Designing a minibinder against an Actinomycetota DNA-binding protein

The target is a DNA-binding protein from Actinomycetota, or possibly one domain of it: MAKKSPAKIKKLAAEAKRIAAANREEKRAANSTPHGNDSSDLERYESVDGTWREIGLSAPARRALIDEGLFELSDLRKMSLAALKELHGMGPNAVRILVAEMKRADLTFRK

The starting design is a 90-residue minibinder: SGLKESLIDIIKLYVKDGEISEEDEERMVEILEKYRDTDFEKIWDELGNFIEEEMLRADENGDSDKLEEYDDAWDEFKKIIKAYEEEAEQ

Predicted complex (target, then binder):
Amino acid sequence: MAKKSPAKIKKLAAEAKRIAAANREEKRAANSTPHGNDSSDLERYESVDGTWREIGLSAPARRALIDEGLFELSDLRKMSLAALKELHGMGPNAVRILVAEMKRADLTFRK
Amino acid sequence: SGLKESLIDIIKLYVKDGEISEEDEERMVEILEKYRDTDFEKIWDELGNFIEEEMLRADENGDSDKLEEYDDAWDEFKKIIKAYEEEAEQ
């Protein structure tokens, strides 16, 4: 697999920033439409993210876990620590919390 | 041309568009200046911890715009760090 140069990496990051901004504008527009649109993913997350809220994870980290089908601490046995770190919305603080909680519960990440 | 310069360049884009505050930019630059371009894990840990704390605060305050903007920025910073780390392993 060919490596990407630093200049190419910066160009891709700038483009990703513009795409993300456009997606946020589209999401805001969708949220001001009449009731019943499917962009109410917040309701879906809030109904199932209680475990993650209780241990103090931020909203992006909670959404990342729910999107992967992980609803309880024991579900993390399905995922490696490396894969966890790469999830969109997953940061060092969230990883530290999850590692500590897994250790307290005598659970291990996927190898 | 190194990791720190690339991160500072992209941080400045977020600041120019008003998505990252000038105060937070100063803090992030201070973090980056503590490390070498090859300190990938230390940069990931400390830069990410700072951003994640700001995101948690934004979430607690109901500032969904800041939360989403910082989340997007952190994801891009992670990609940049990973790309430089992979290049160095060649």
């Amino acid at each position: 697999m060919a490596k990407k140069s630093p200049a190419k990496i910066k160009k891709l990051a700038a483009e990703a920033k513009r795409i993300a901004a456009a997606n946020r504008e589209e999401k805001r527009a969708a949220n001001s439409t009449p009731h019943g649109n499917d962009s109410s993913d917040l309701e879906r997350y809030e109904s199932v993210d209680g475990t993650w809220r209780e241990i103090g994870l931020s909203a992006p980290a909670r959404r990342a876990l729910i999107d992967e089908g992980l609803f309880e601490l024991s579900d993390l046995r399905k995922m490696s620590l490396a894969a966890l770190k790469e999830l969109h919305g997953m940061g060092p603080n969230a990883v530290r919390i999850l590692v500590a909680e897994m250790k307290r519960a005598d659970l291990t990440f996927r190898k | 041309s190194g990791l720190k310069e690339s991160l500072i360049d992209i941080i400045k884009l977020y600041v120019k568009d008003g998505e990252i505050s000038e105060e937070d930019e100063e803090r992030m630059v201070e973090i980056l200046e503590k490390y070498r371009d090859t300190d990938f894990e230390k940069i990931w840990d400390e830069l990410g911890n700072f951003i994640e704390e700001e995101m948690l605060r934004a979430d607690e305050n109901g500032d969904s715009d800041k939360l989403e903007e910082y989340d997007d920025a952190w994801d891009e910073f992670k990609k940049i760090i990973k790309a430089y780390e992979e290049e160095a392993e060649q």

The site has two parts. A long target helix presents Lys10, Lys17, Arg24 and Arg28 among alanines, while a second patch includes Ser58 to Arg63 and a loop running through His88 and Gly91. The binder meets them mainly with helices 1, 3 and 4. All structures and binding changes here are computed predictions rather than experimental observations. Each mutant is made from, and compared with, the running best, initially the starting design.

1. How is the thermodynamic favourability of binding affected by D17E+D45N? Prediction: It goes down, and the pair is dropped. In binder helix 1, Glu17 still touches target Lys17 but loses the salt bridge that aspartate makes. Position 45, in helix 3, only grazes target Pro92 either way. The lost bridge is a plausible cause, though this mutant cannot separate the mutations.

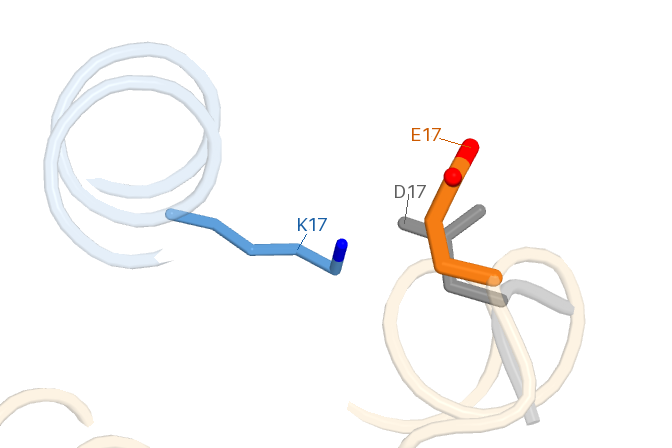
D17E beside target Lys17, with the old side chain gray, the new one orange and the target's residues blue. In every panel, a dashed line is a polar contact in that particular model; the discussion ignores those that don't recur across predictions.

2. What does E69I+D71A do to affinity for the target? Prediction: Raises it greatly, and both helix 4 mutations are carried forward. Binder Ile69 gives up glutamate's contact with target Arg24, and Ala71 rests against target His88 without aspartate's hydrogen bond. Elsewhere, binder Asp59 gains a salt bridge to target Arg63. Removing two carboxylates may make this face cheaper to bury, but neither mutation can be credited alone.

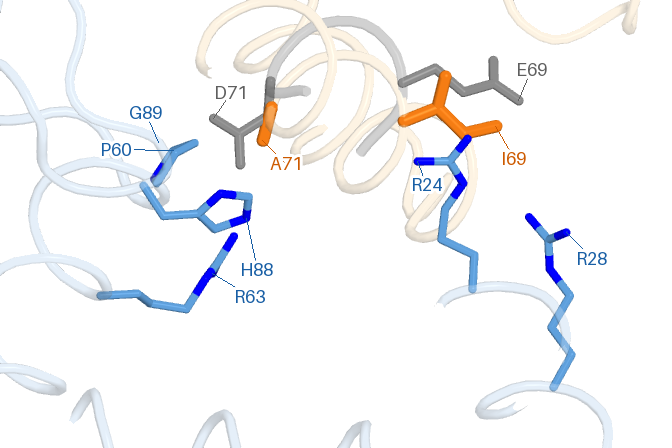
E69I+D71A with target Arg24, Arg63, His88 and nearby residues.

3. Does D59Y weaken or strengthen binding? Prediction: Weakens it, so Asp59 stays in binder helix 3. Tyrosine lies against target Leu42 and Ala59 but forfeits the salt bridge to Arg63. The charge pair seems worth more than the added packing.

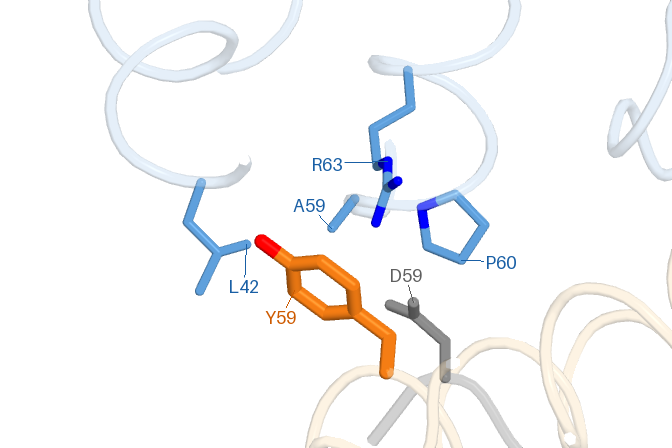
D59Y with target Leu42, Ala59, Pro60 and Arg63.

4. How does the favourability of binding respond to G48W? Prediction: It falls sharply, and glycine stays. Binder Gly48, in helix 3, just brushes target Pro92. The mutant cannot be placed reliably on the target, so crowding by the bulky tryptophan is only an inference.

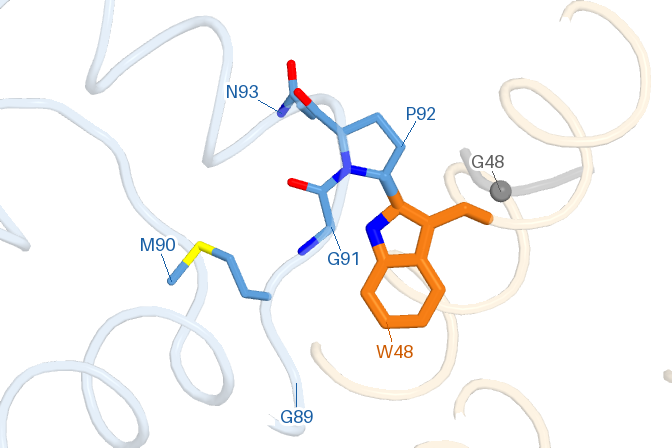
G48W with target residues Gly89 to Asn93.

5. What does E68Q do to affinity? Prediction: Reduces it, and the running best stands. Binder Glu68, in helix 4, has no consistent partner in the running best, and glutamine only skims target Lys27 and His88. These contacts explain little, though a negative charge may help near the basic target helix.

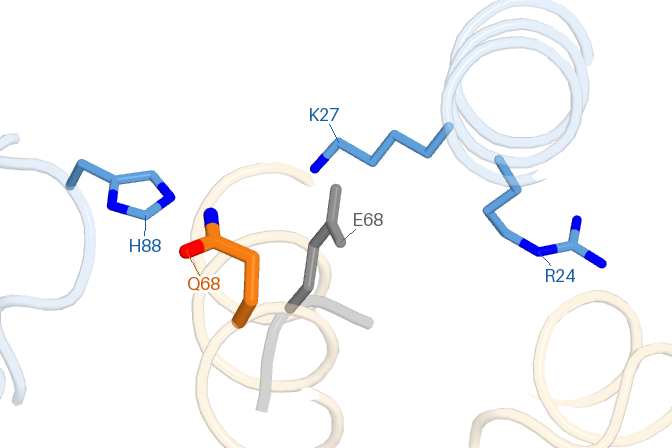
E68Q with target Arg24, Lys27 and His88.

6. Does L56N weaken or strengthen binding? Prediction: Strengthens it, and the mutation is kept. In binder helix 3, Leu56 hardly reaches target Ser58, whereas asparagine hydrogen-bonds to it. A small amide appears to suit this polar neighbour better than a hydrocarbon does.

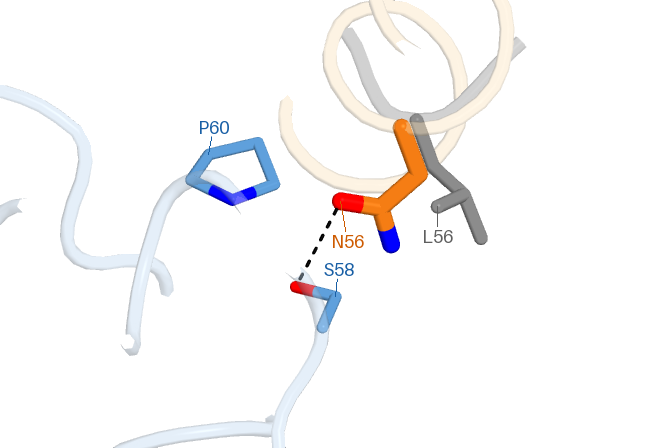
L56N with target Ser58 and Pro60.

7. How is the favourability of binding affected by S1L? Prediction: It is essentially unaffected, so serine stays. At the binder's N-terminus, a glancing contact with target Pro6 gives way to leucine packing against target Ala13. A chain end may be too mobile to profit from it.

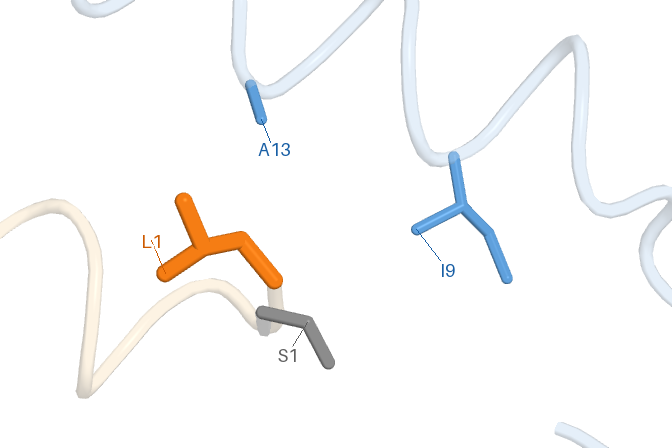
S1L with target Ile9 and Ala13, the old binder superimposed on the new pose.

8. What does W74H+K78R do to affinity? Prediction: Reduces it greatly, and neither helix 4 mutation is kept. Binder Trp74 covers target Pro92 and hydrogen-bonds to the Met90 backbone, while the smaller histidine scarcely reaches either. Binder Arg78 bonds to the target backbone at Glu86, replacing lysine's bonds at Lys85 and Leu87. Binder Glu52 also loses its backbone bonds. Either mutation could be unsettling this network.

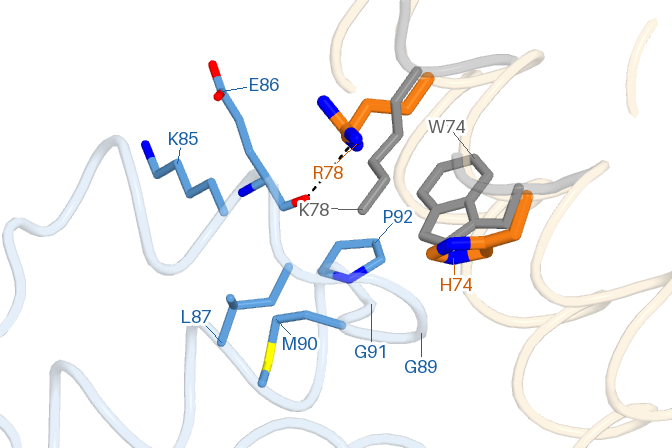
W74H+K78R with target Lys85, Glu86, Leu87 and Gly89 to Pro92.

9. Does Y14F weaken or strengthen binding? Prediction: Neither; it holds about steady, and tyrosine stays. Both rings lie against target Lys17 from binder helix 1, suggesting that the hydroxyl adds little.

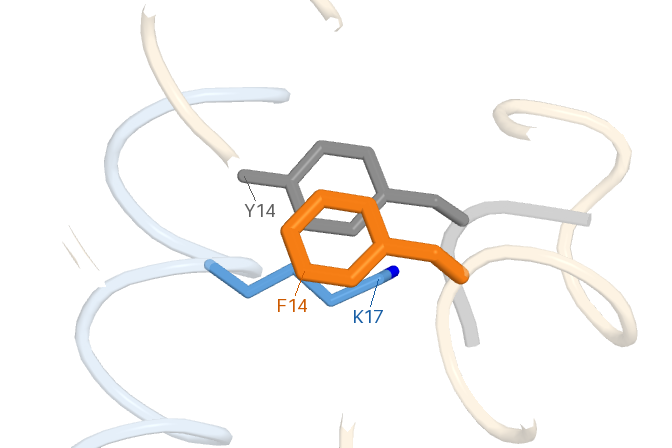
Y14F with target Lys17.

10. How does the favourability of binding change with M55Q? Prediction: It goes down, so Met55 remains in binder helix 3. Methionine contacts target Gly89, while glutamine sits against target Pro60, and neighbouring binder Asn56 loses its hydrogen bond to target Ser58. The nonpolar side chain may seat this stretch better.

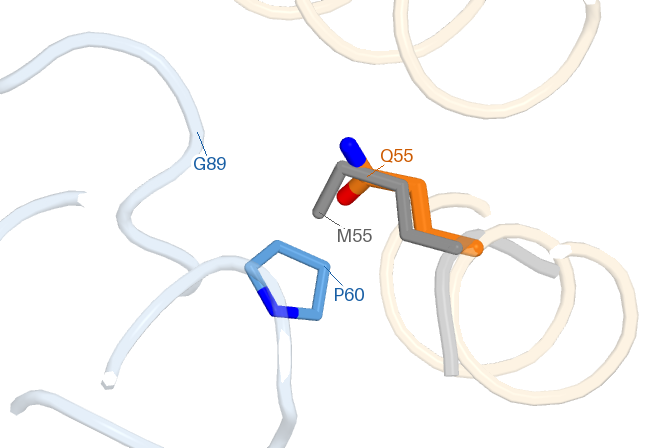
M55Q with target Pro60 and Gly89.

11. What does D59I do to affinity? Prediction: Reduces it greatly, and aspartate stays. Isoleucine keeps the contact with target Pro60 and adds target Ala59, but cannot pair with Arg63. As with tyrosine, nonpolar contact apparently fails to replace the salt bridge.

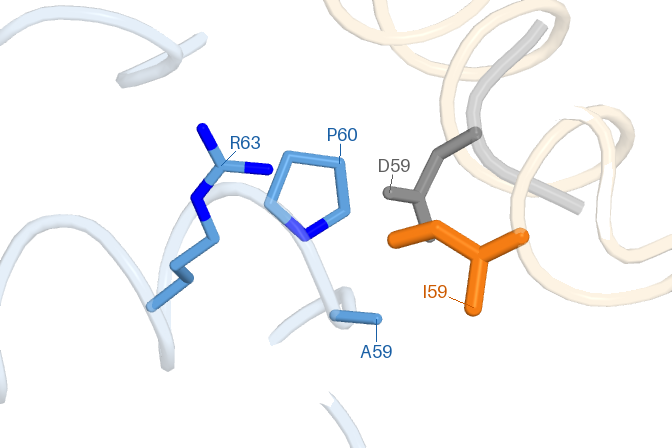
D59I with target Ala59, Pro60 and Arg63.

12. Does L13D weaken or strengthen binding? Prediction: Neither to any clear degree, so leucine stays. In binder helix 1, Leu13 touches target Ala14 and Lys17, and aspartate retains only the latter. Attraction to this basic surface may offset the lost packing.

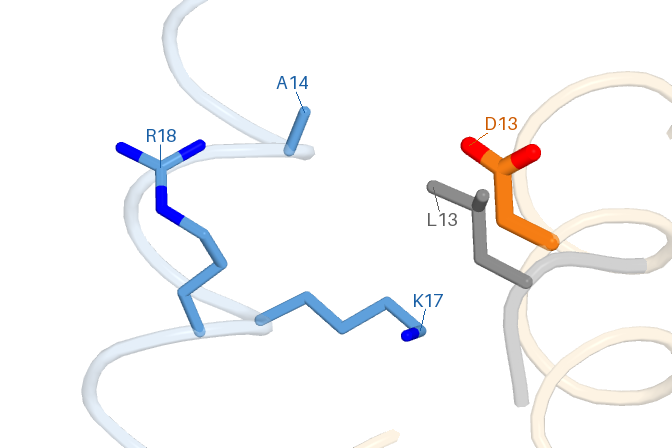
L13D with target Ala14, Lys17 and Arg18.

13. How is the favourability of binding affected by D45N alone? Prediction: It goes up, giving a new running best. Binder Asp45 grazes target Pro92 and Arg96, and asparagine only Pro92, so local contacts do not explain the gain. Elsewhere, binder Lys78 adds a bond to the target Glu86 backbone. The result points to D17E as the first mutant's liability, although the backgrounds differ.

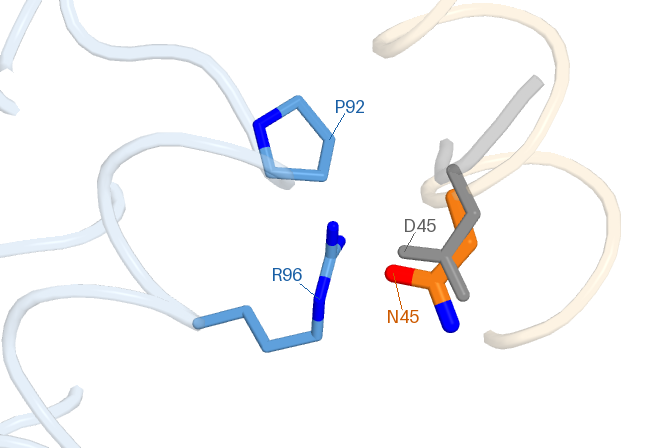
D45N with target Pro92 and Arg96.

14. What does D65Y+W74Q do to affinity? Prediction: Reduces it sharply, and both are discarded. In binder helix 4, Tyr65 leans on target Arg28 in place of a salt bridge. Binder Gln74 loses tryptophan's hydrogen bond to target Met90 and its close fit against Pro92. Both mutants lacking Trp74 fare badly, but each carries a second mutation.

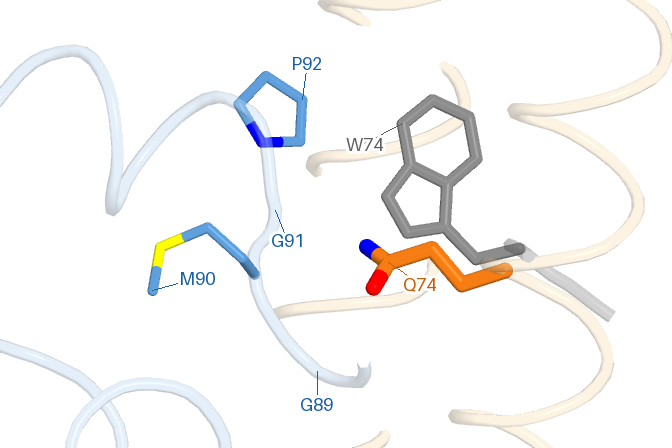
W74Q with target residues Gly89 to Pro92.

15. Does D17N+A83E weaken or strengthen binding? Prediction: Weakens it, and the running best stands. The binder's neutral Asn17 cannot form aspartate's salt bridge to target Lys17. In helix 4, Glu83 loses alanine's contact with target Ile9 and only brushes target Lys4. Either loss could be responsible.

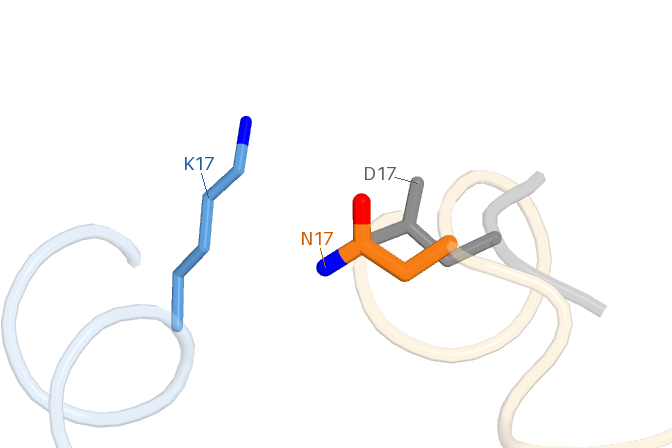
D17N with target Lys17.

16. How does the favourability of binding respond to G48Y? Prediction: It drops steeply, so glycine stays. Tyrosine adds contact with target Gly91 and Pro92 and a hydrogen bond to the Gly89 backbone. However, binder Glu52 loses its backbone bonds to target Asn93 and Ala94 and shifts to target Ser58. Together with G48W, this suggests that bulk here prevents a close approach.

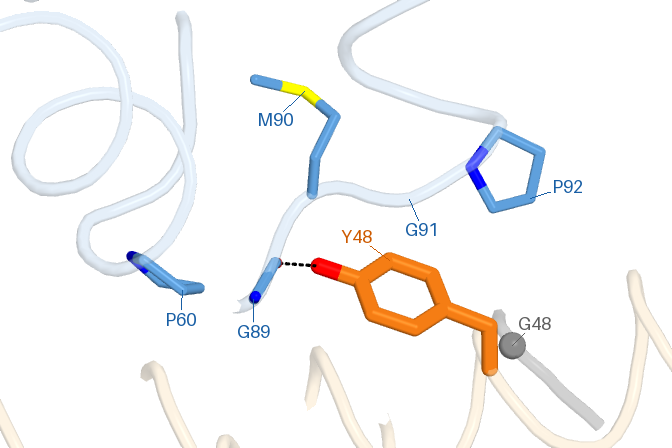
G48Y with target Pro60 and Gly89 to Pro92.

17. What does D9K do to affinity? Prediction: Reduces it, and Asp9 remains in binder helix 1. Its salt bridge with target Lys10 is replaced by two neighbouring positive charges, which probably repel.

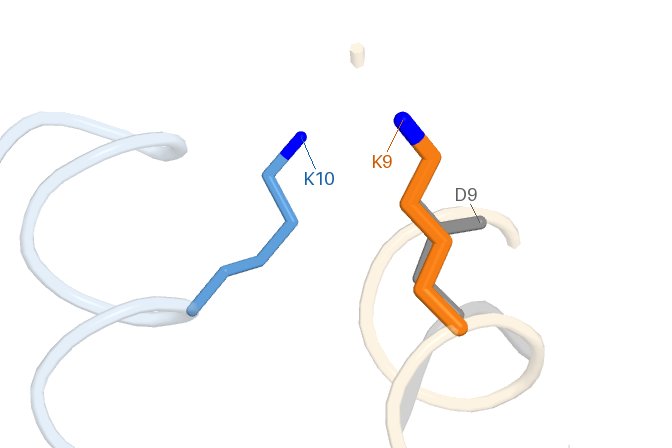
D9K with target Lys10.

The overall best is mutant 13, carrying D45N+L56N+E69I+D71A and predicted to bind far better than the start: SGLKESLIDIIKLYVKDGEISEEDEERMVEILEKYRDTDFEKIWNELGNFIEEEMNRADENGDSDKLEIYADAWDEFKKIIKAYEEEAEQ

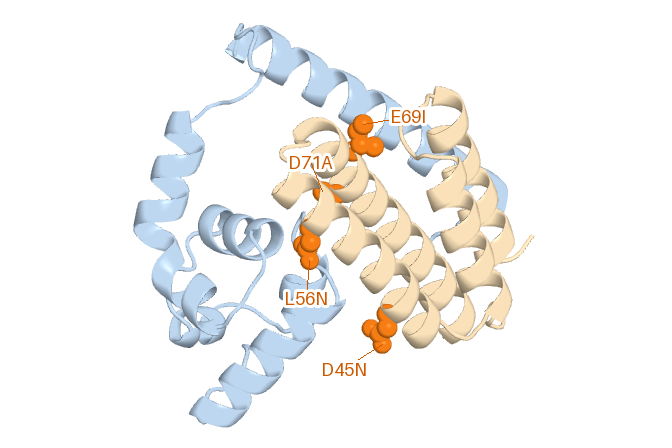
The final complex, with the target pale blue, the binder pale orange and side chains that differ from the start as orange spheres.

The predictions favour acidic binder residues opposite the target's basic ones. The clearest cases are binder Asp9 against target Lys10 and binder Asp59 against target Arg63. Binder Glu68, paired with target Lys27 in the final model, also outperforms its amide. Binder Asp17 and Asp65, facing target Lys17 and Arg28, look useful too, though that evidence comes from double mutants.

Around the target loop, the favoured binder grips exposed backbone with Glu52, Trp74 and Lys78, leaves room with Gly48 and packs with nonpolar Met55. It has neutral Asn45, offers Asn56 to target Ser58, and carries nonpolar Ile69 and Ala71, which are supported only as a pair. Binder positions 1, 13 and 14 tolerate the substitutions tried. The predictions argue against large rings at binder position 48, hydrophobic replacements at 59, positive charge at 9, and new contacts that come at the cost of the backbone hydrogen bonds around the target loop.